A nanobody against the toxin RelE

We start with a nanobody that sits on a mostly helical face of its target, holding on mainly through its CDR2 and CDR3 loops. The target is the addiction module toxin RelE, from the Bacteroidota/Chlorobiota group. Every structure and binding outcome here is computed, not measured.

Here is the target: MGHGRKPLYFHPSCEKDYKALSDDVQADAGYNLDLVQQGKAPEVSFGPLHSLGSGVMELRLDEDTDTYRVVYVAKFSEAVFVLDAFKKKSPTGSRFPKNITERIRQRYEQARRMNEQLSK

And here is the starting binder: QVQLVESGGGSVQAGGSLRLSCAASGSISSFKTVGWYRQAPGKQRELVAAILAGEFIEYADFVKGRFTISRDNAKNTVYLQMNSLKPEDTAVYYCKASKTISLYFPSEYDYWGQGTQVTVSS

A model of the two together, with the target as the first chain:
Amino acid sequence: MGHGRKPLYFHPSCEKDYKALSDDVQADAGYNLDLVQQGKAPEVSFGPLHSLGSGVMELRLDEDTDTYRVVYVAKFSEAVFVLDAFKKKSPTGSRFPKNITERIRQRYEQARRMNEQLSK
Amino acid sequence: QVQLVESGGGSVQAGGSLRLSCAASGSISSFKTVGWYRQAPGKQRELVAAILAGEFIEYADFVKGRFTISRDNAKNTVYLQMNSLKPEDTAVYYCKASKTISLYFPSEYDYWGQGTQVTVSS
Repeated sequence: MGHGRKPLYFHPSCEKDYKALSDDVQADAGYNLDLVQQGKAPEVSFGPLHSLGSGVMELRLDEDTDTYRVVYVAKFSEAVFVLDAFKKKSPTGSRFPKNITERIRQRYEQARRMNEQLSK
Repeated sequence: QVQLVESGGGSVQAGGSLRLSCAASGSISSFKTVGWYRQAPGKQRELVAAILAGEFIEYADFVKGRFTISRDNAKNTVYLQMNSLKPEDTAVYYCKASKTISLYFPSEYDYWGQGTQVTVSS
């Protein structure tokens, strides 16, 4: 009972960006990330981002007229890792800007290596 | 519990260097995060530099290559080498050790030193 819940780790650069989001967006994201930590599905819209790394997922969050993305990976053994959190300029656009996809790929590899260190 | 004691602060002219040390009363190798924060009068405490999960280093943007964090596990000590100091670096510098990987969210497993003053005059 209660021992299957993974810790939540934010990539350091992501943690700063996440903390800069509004309190309501942080609370909504935090609630859904807590479900993911328990091995449960988020209650908001979510989906895979396969091209950015194996097991990379996104939460799709709304506040008023603004749309946000929280990018995470939950398949690693030691933690759920949050890789990015940002406001999306076009809620209907399917692609992220290249600078965002490149930084997510870098952070994914860093999280993968950090997970290996934490498992030791 | 672990106790952290900072030293090496003081007054220096702009362009100068200081090396801060943080001596721990217990093993720092058991902590997931060790790092340095600073607080200037009237401002919030802010990250300067941290070592995460033993080898991942994060620097605040304002550091811009001027500071270097390091650790010596055998001496249970964390260092901050500060070069090319500016008056804007004037602050109390705090050492932190934590059993979590969070840099910006407080935790009950965060341990803080009492701080050491750094004053940079123009």

Numbering runs sequentially along each chain. The binder's CDR3 gathers around target Glu15, hydrogen bonding to it through Ser102 and through backbone bonds involving Leu103, Tyr104 and Phe105. CDR2 rests on target Pro12, Arg113 and Met114, while binder Asp61, in the framework, forms a salt bridge with target Lys16. We compare each mutant with the best design so far, and carry a swap forward only when predicted binding improves.

We begin with Y104V, in CDR3. Binder Tyr104 lies against target Glu15, Lys16 and Lys19. Relative to the starting design, predicted binding deteriorates. The mutant cannot be placed reliably on the target, but a short, branched valine probably fails to cover those long side chains as a ring does.

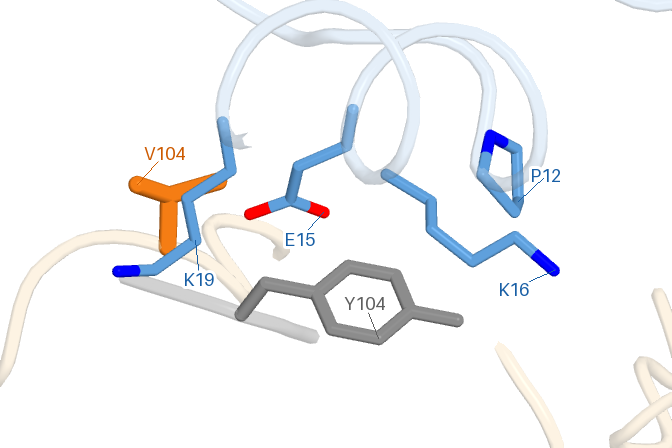
Y104V laid onto the earlier design's pose, with the old side chain gray, the new one orange, and target Pro12, Glu15, Lys16 and Lys19 blue. Each close-up shows one of several predicted models, with close polar atoms joined by dashes; a bond that most other predictions lack is treated as absent in the text.

Next is L52I, in CDR2, where binder Leu52 touches target Pro12. Predicted binding strength seems about level with the starting design. Isoleucine leans on target Met114 instead, apparently trading one nonpolar contact for another, and we keep the leucine.

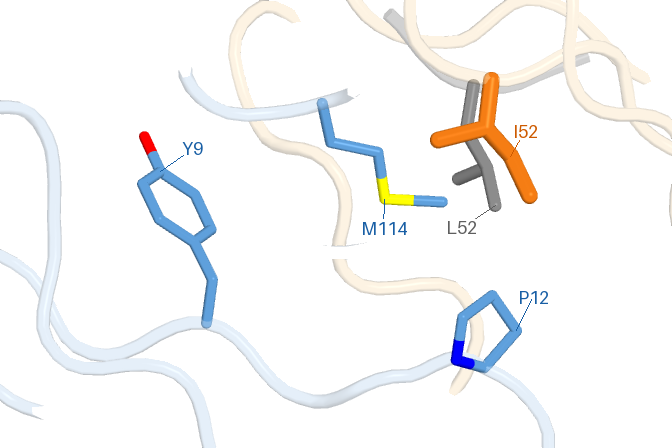
L52I with target Tyr9, Pro12 and Met114.

In CDR1, K32M replaces a lysine that rests on target Leu118. Looking at this swap, the computed verdict on binding is unfavorable. No dependable pose emerges. Methionine ought to suit a leucine neighbor, so the contacts don't explain this one.

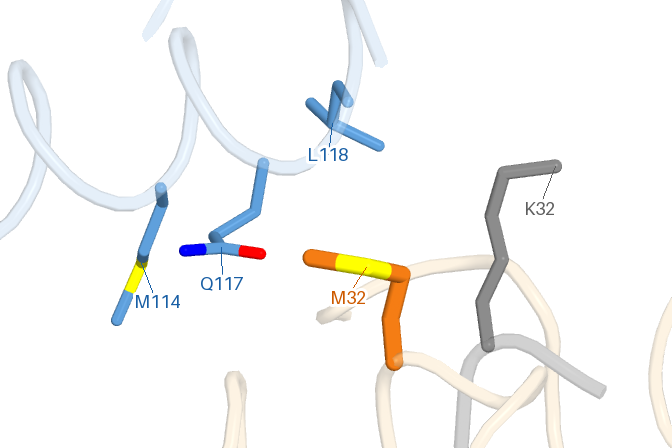
K32M with target Met114, Gln117 and Leu118.

Take L103R. Binder Leu103 shares a backbone hydrogen bond with target Glu15. Once the swap is made, the binder is expected to grip more loosely, and its placement becomes uncertain. Arginine has the same backbone, so the side chain presumably matters, perhaps by bringing positive charge near target Lys16.

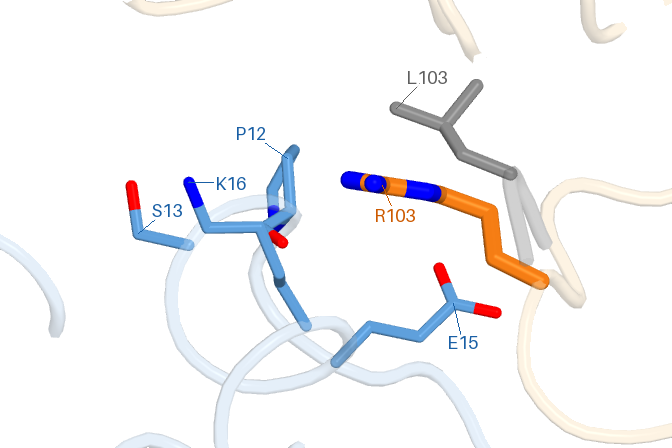
L103R laid onto the earlier pose, with target Pro12, Ser13, Glu15 and Lys16.

Binder Phe105 nestles against target Phe10, Glu15, Tyr18 and Lys19. Now, when it comes to F105G, modelled binding gets worse. We have no trustworthy pose, but glycine removes the ring and makes the loop more flexible, and either could be costly.

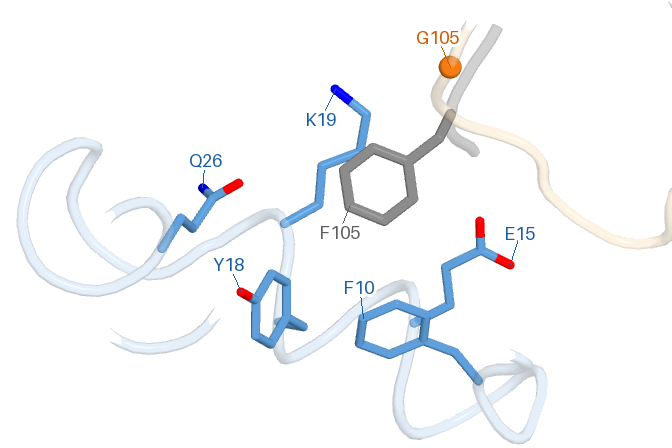
F105G laid onto the earlier pose, with target Phe10, Glu15, Tyr18, Lys19 and Gln26.

The next mutant pairs F56W with Y104R. Binder Phe56 sits on target Arg113 and Met114, and binder Tyr104 on target Glu15, Lys16 and Lys19. Against the best design so far, still our starting one, predicted binding declines. The complex is poorly defined. Tryptophan may be too bulky, or the lysines may repel arginine; we can't separate the two.

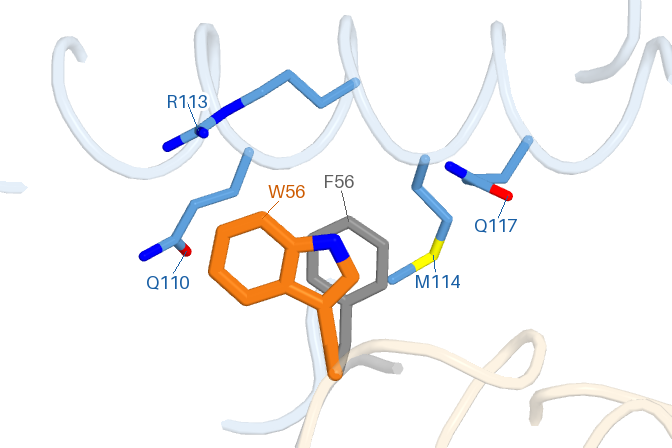
F56W laid onto the earlier pose, with target Gln110, Arg113, Met114 and Gln117.

F56H changes only that ring over target Arg113 and Met114. Computed binding strength seems lower than for the best design so far. The mutant finds no convincing position, and the smaller, more polar histidine may be a poorer partner for methionine and arginine's hydrocarbon stem.

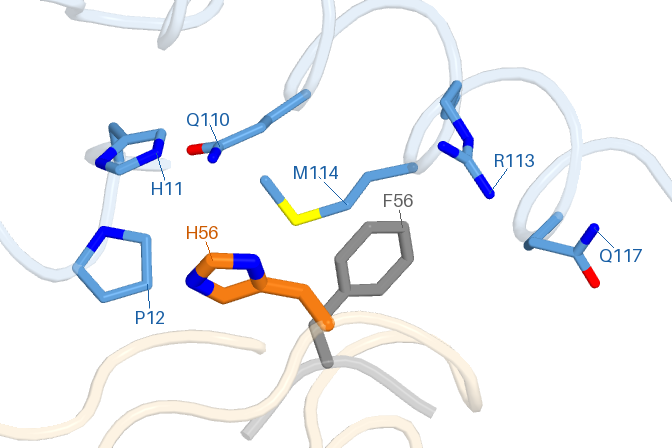
F56H with target residues including Pro12, Arg113, Met114 and Gln117.

Nearby, E58F replaces a binder glutamate lying against target Pro12. Here the predicted verdict on binding is favorable. Phe58 stays on that proline, binder Phe56 picks up target Gln117, and binder Tyr104 adds a backbone hydrogen bond to target Lys19. Aromatic rings stack well on proline, which offers a charged group little, and that is the likely reason. We carry E58F forward.

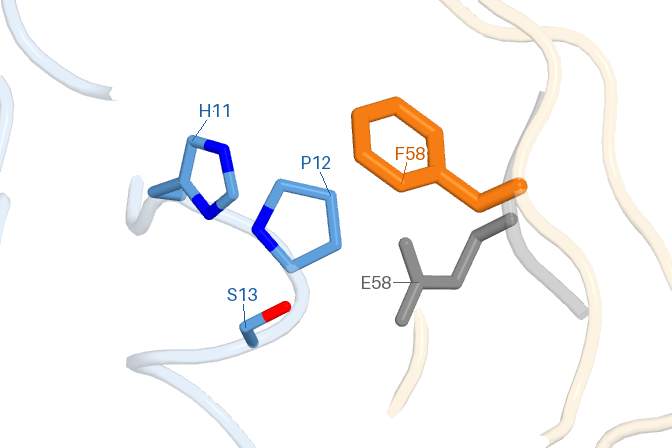
E58F with target His11, Pro12 and Ser13.

On that design come I101L and F105Y together. Binder Ile101 at this point touches target Tyr9 and Met114, and binder Phe105 still meets target Phe10, Glu15, Tyr18 and Lys19. Once both swaps are made, the binder is predicted to grip more tightly.

Leu101 keeps target Tyr9 and exchanges Met114 for Leu118. Tyr105 lets go of target Phe10 and Tyr18 but hydrogen bonds to Gln26. Elsewhere, binder Lys32 and Leu52 lose touch with target Leu118 and Met114, respectively. The tyrosine hydroxyl may help, as may leucine's shape, but neither swap is isolated. Both carry forward.

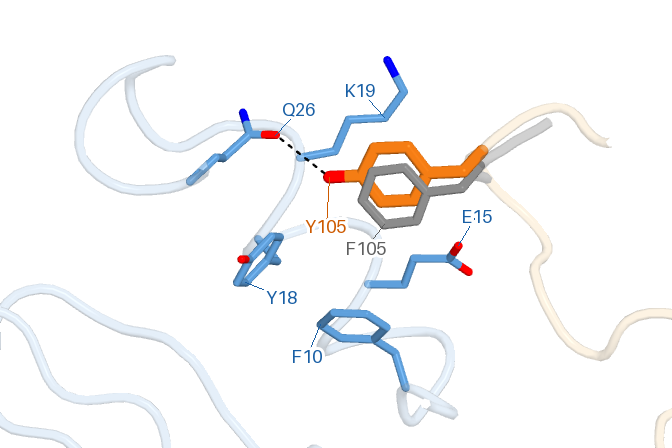
F105Y with target Phe10, Glu15, Tyr18, Lys19 and Gln26.

Recall that binder Ser102 hydrogen bonds to target Glu15. When it comes to S102D, predicted binding gets much worse, and no reliable pose remains. Aspartate probably both gives up the hydrogen bond and sets one negative charge against another.

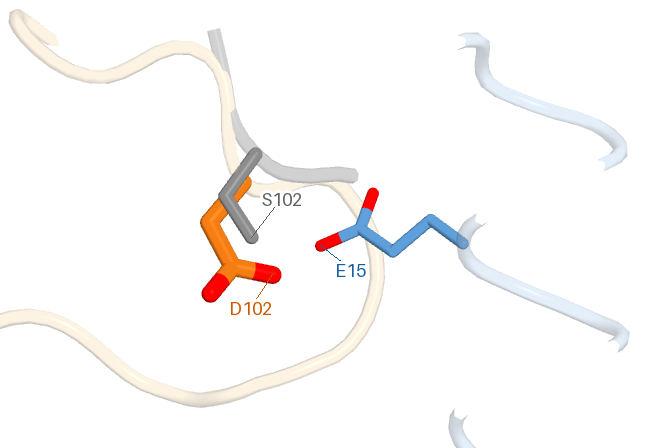
S102D laid onto the earlier pose, with target Glu15.

F56Q returns us to the binder ring covering target Arg113 and Met114. Relative to the best design so far, modelled binding weakens. Glutamine keeps Met114 but loses Arg113. Taken with the histidine mutant, this suggests a preference for a broad, nonpolar face.

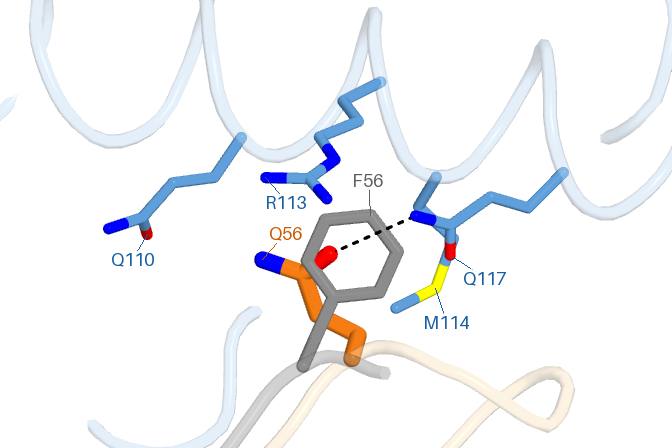
F56Q with target Gln110, Arg113, Met114 and Gln117.

Consider S102R with Y104R. Both original binder residues hydrogen bond to target Glu15, and the tyrosine also lies along target Lys16. Predicted binding strength comes out far lower than for the best design so far. The binder has no settled placement. You might expect arginines to suit a glutamate, but crowding or repulsion from the neighboring lysines may outweigh that attraction. We can't divide the blame between the swaps.

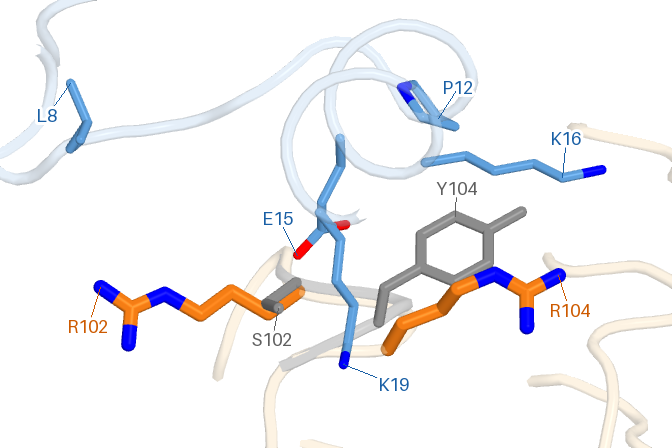
S102R and Y104R laid onto the earlier pose, with target Leu8, Pro12, Glu15, Lys16 and Lys19.

S102G puts glycine in place of that serine bonded to target Glu15. Looking at this mutant, the computed binding verdict is unfavorable. Gly102 only grazes the glutamate, although binder Lys32 regains target Leu118. With no charge or bulk added, the loss suggests that the hydroxyl itself is useful.

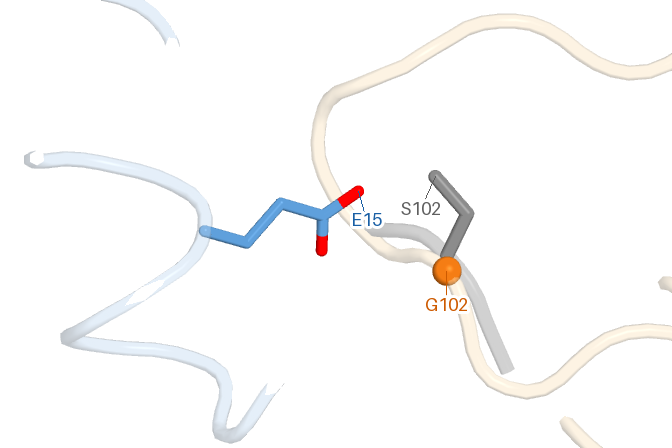
S102G with target Glu15.

Next door, L101G replaces the binder leucine spanning target Tyr9 and Leu118. With this swap made, the expected grip is far looser. The pose becomes doubtful, probably because glycine empties a hydrophobic space between the target's strand and helix, and perhaps also because it slackens the loop.

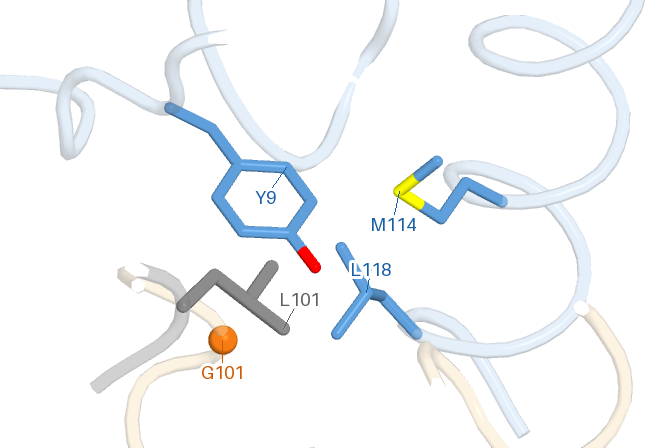
L101G with target Tyr9, Met114 and Leu118.

Another mutant combines Y104F and Y105S. Binder Tyr104 rests on target Glu15 and Lys16, while binder Tyr105 covers target Glu15 and Lys19 and bonds to Gln26. Now, for this pair, predicted binding gets worse. Phe104 keeps the old contacts and adds target Pro12, and binder Lys32 regains target Leu118, but Ser105 retains only its backbone bond to Glu15. That points toward position 105, though the pair cannot prove it.

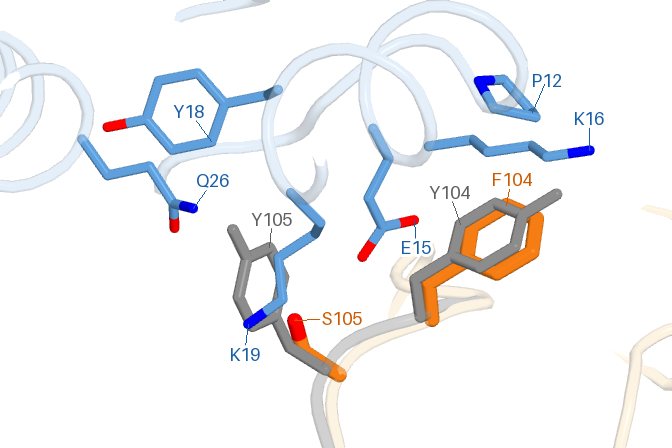
Y104F and Y105S with target Pro12, Glu15, Lys16, Tyr18, Lys19 and Gln26.

Over in CDR2, A53L replaces an alanine that just brushes target Met114, Gln117 and Leu118. Relative to the best design so far, predicted binding improves greatly. Leu53 settles against those same residues, although binder Tyr105 loses its backbone bond to target Glu15. The longer side chain probably fills a gap over a largely nonpolar stretch of helix. We keep the swap.

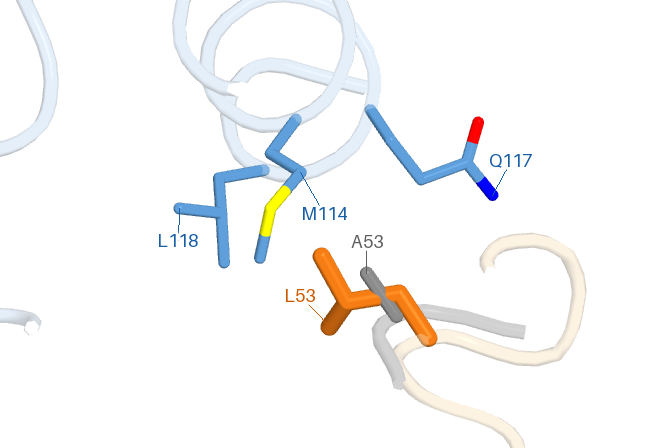
A53L with target Met114, Gln117 and Leu118.

The best design overall therefore carries A53L, E58F, I101L and F105Y. Its interface is modelled with confidence, and it is predicted to bind far better than the start.

Here is its sequence: QVQLVESGGGSVQAGGSLRLSCAASGSISSFKTVGWYRQAPGKQRELVAAILLGEFIFYADFVKGRFTISRDNAKNTVYLQMNSLKPEDTAVYYCKASKTLSLYYPSEYDYWGQGTQVTVSS

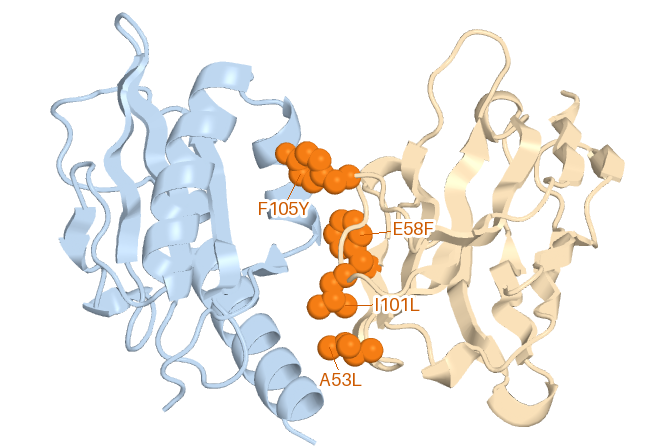
The whole final complex, with the target pale blue, the binder pale orange, and side chains that differ from the start as orange spheres.

So what does this target want? The predictions favor nonpolar cover from CDR2: leucine at binder position 53 against target Met114, Gln117 and Leu118, phenylalanine at 56 over target Arg113 and Met114, and phenylalanine at 58 on target Pro12 and Ser13.

In CDR3, they favor a sizable aliphatic residue at 101 against target Tyr9, a small hydrogen bond donor at 102 for target Glu15, and leucine at 103 beside target Pro12. They also favor aromatic rings at 104 and 105 along target Glu15, Lys16 and Lys19, with a tyrosine at 105 able to reach target Gln26.

They argue against glycine at binder positions 101, 102 or 105, valine at 104, polar replacements at 56, methionine for Lys32, and new charges at 102 through 104. Although this face of RelE is rich in charged residues, the predictions favor covering it with well-fitted rings and leucines while keeping serine's hydrogen bond to target Glu15.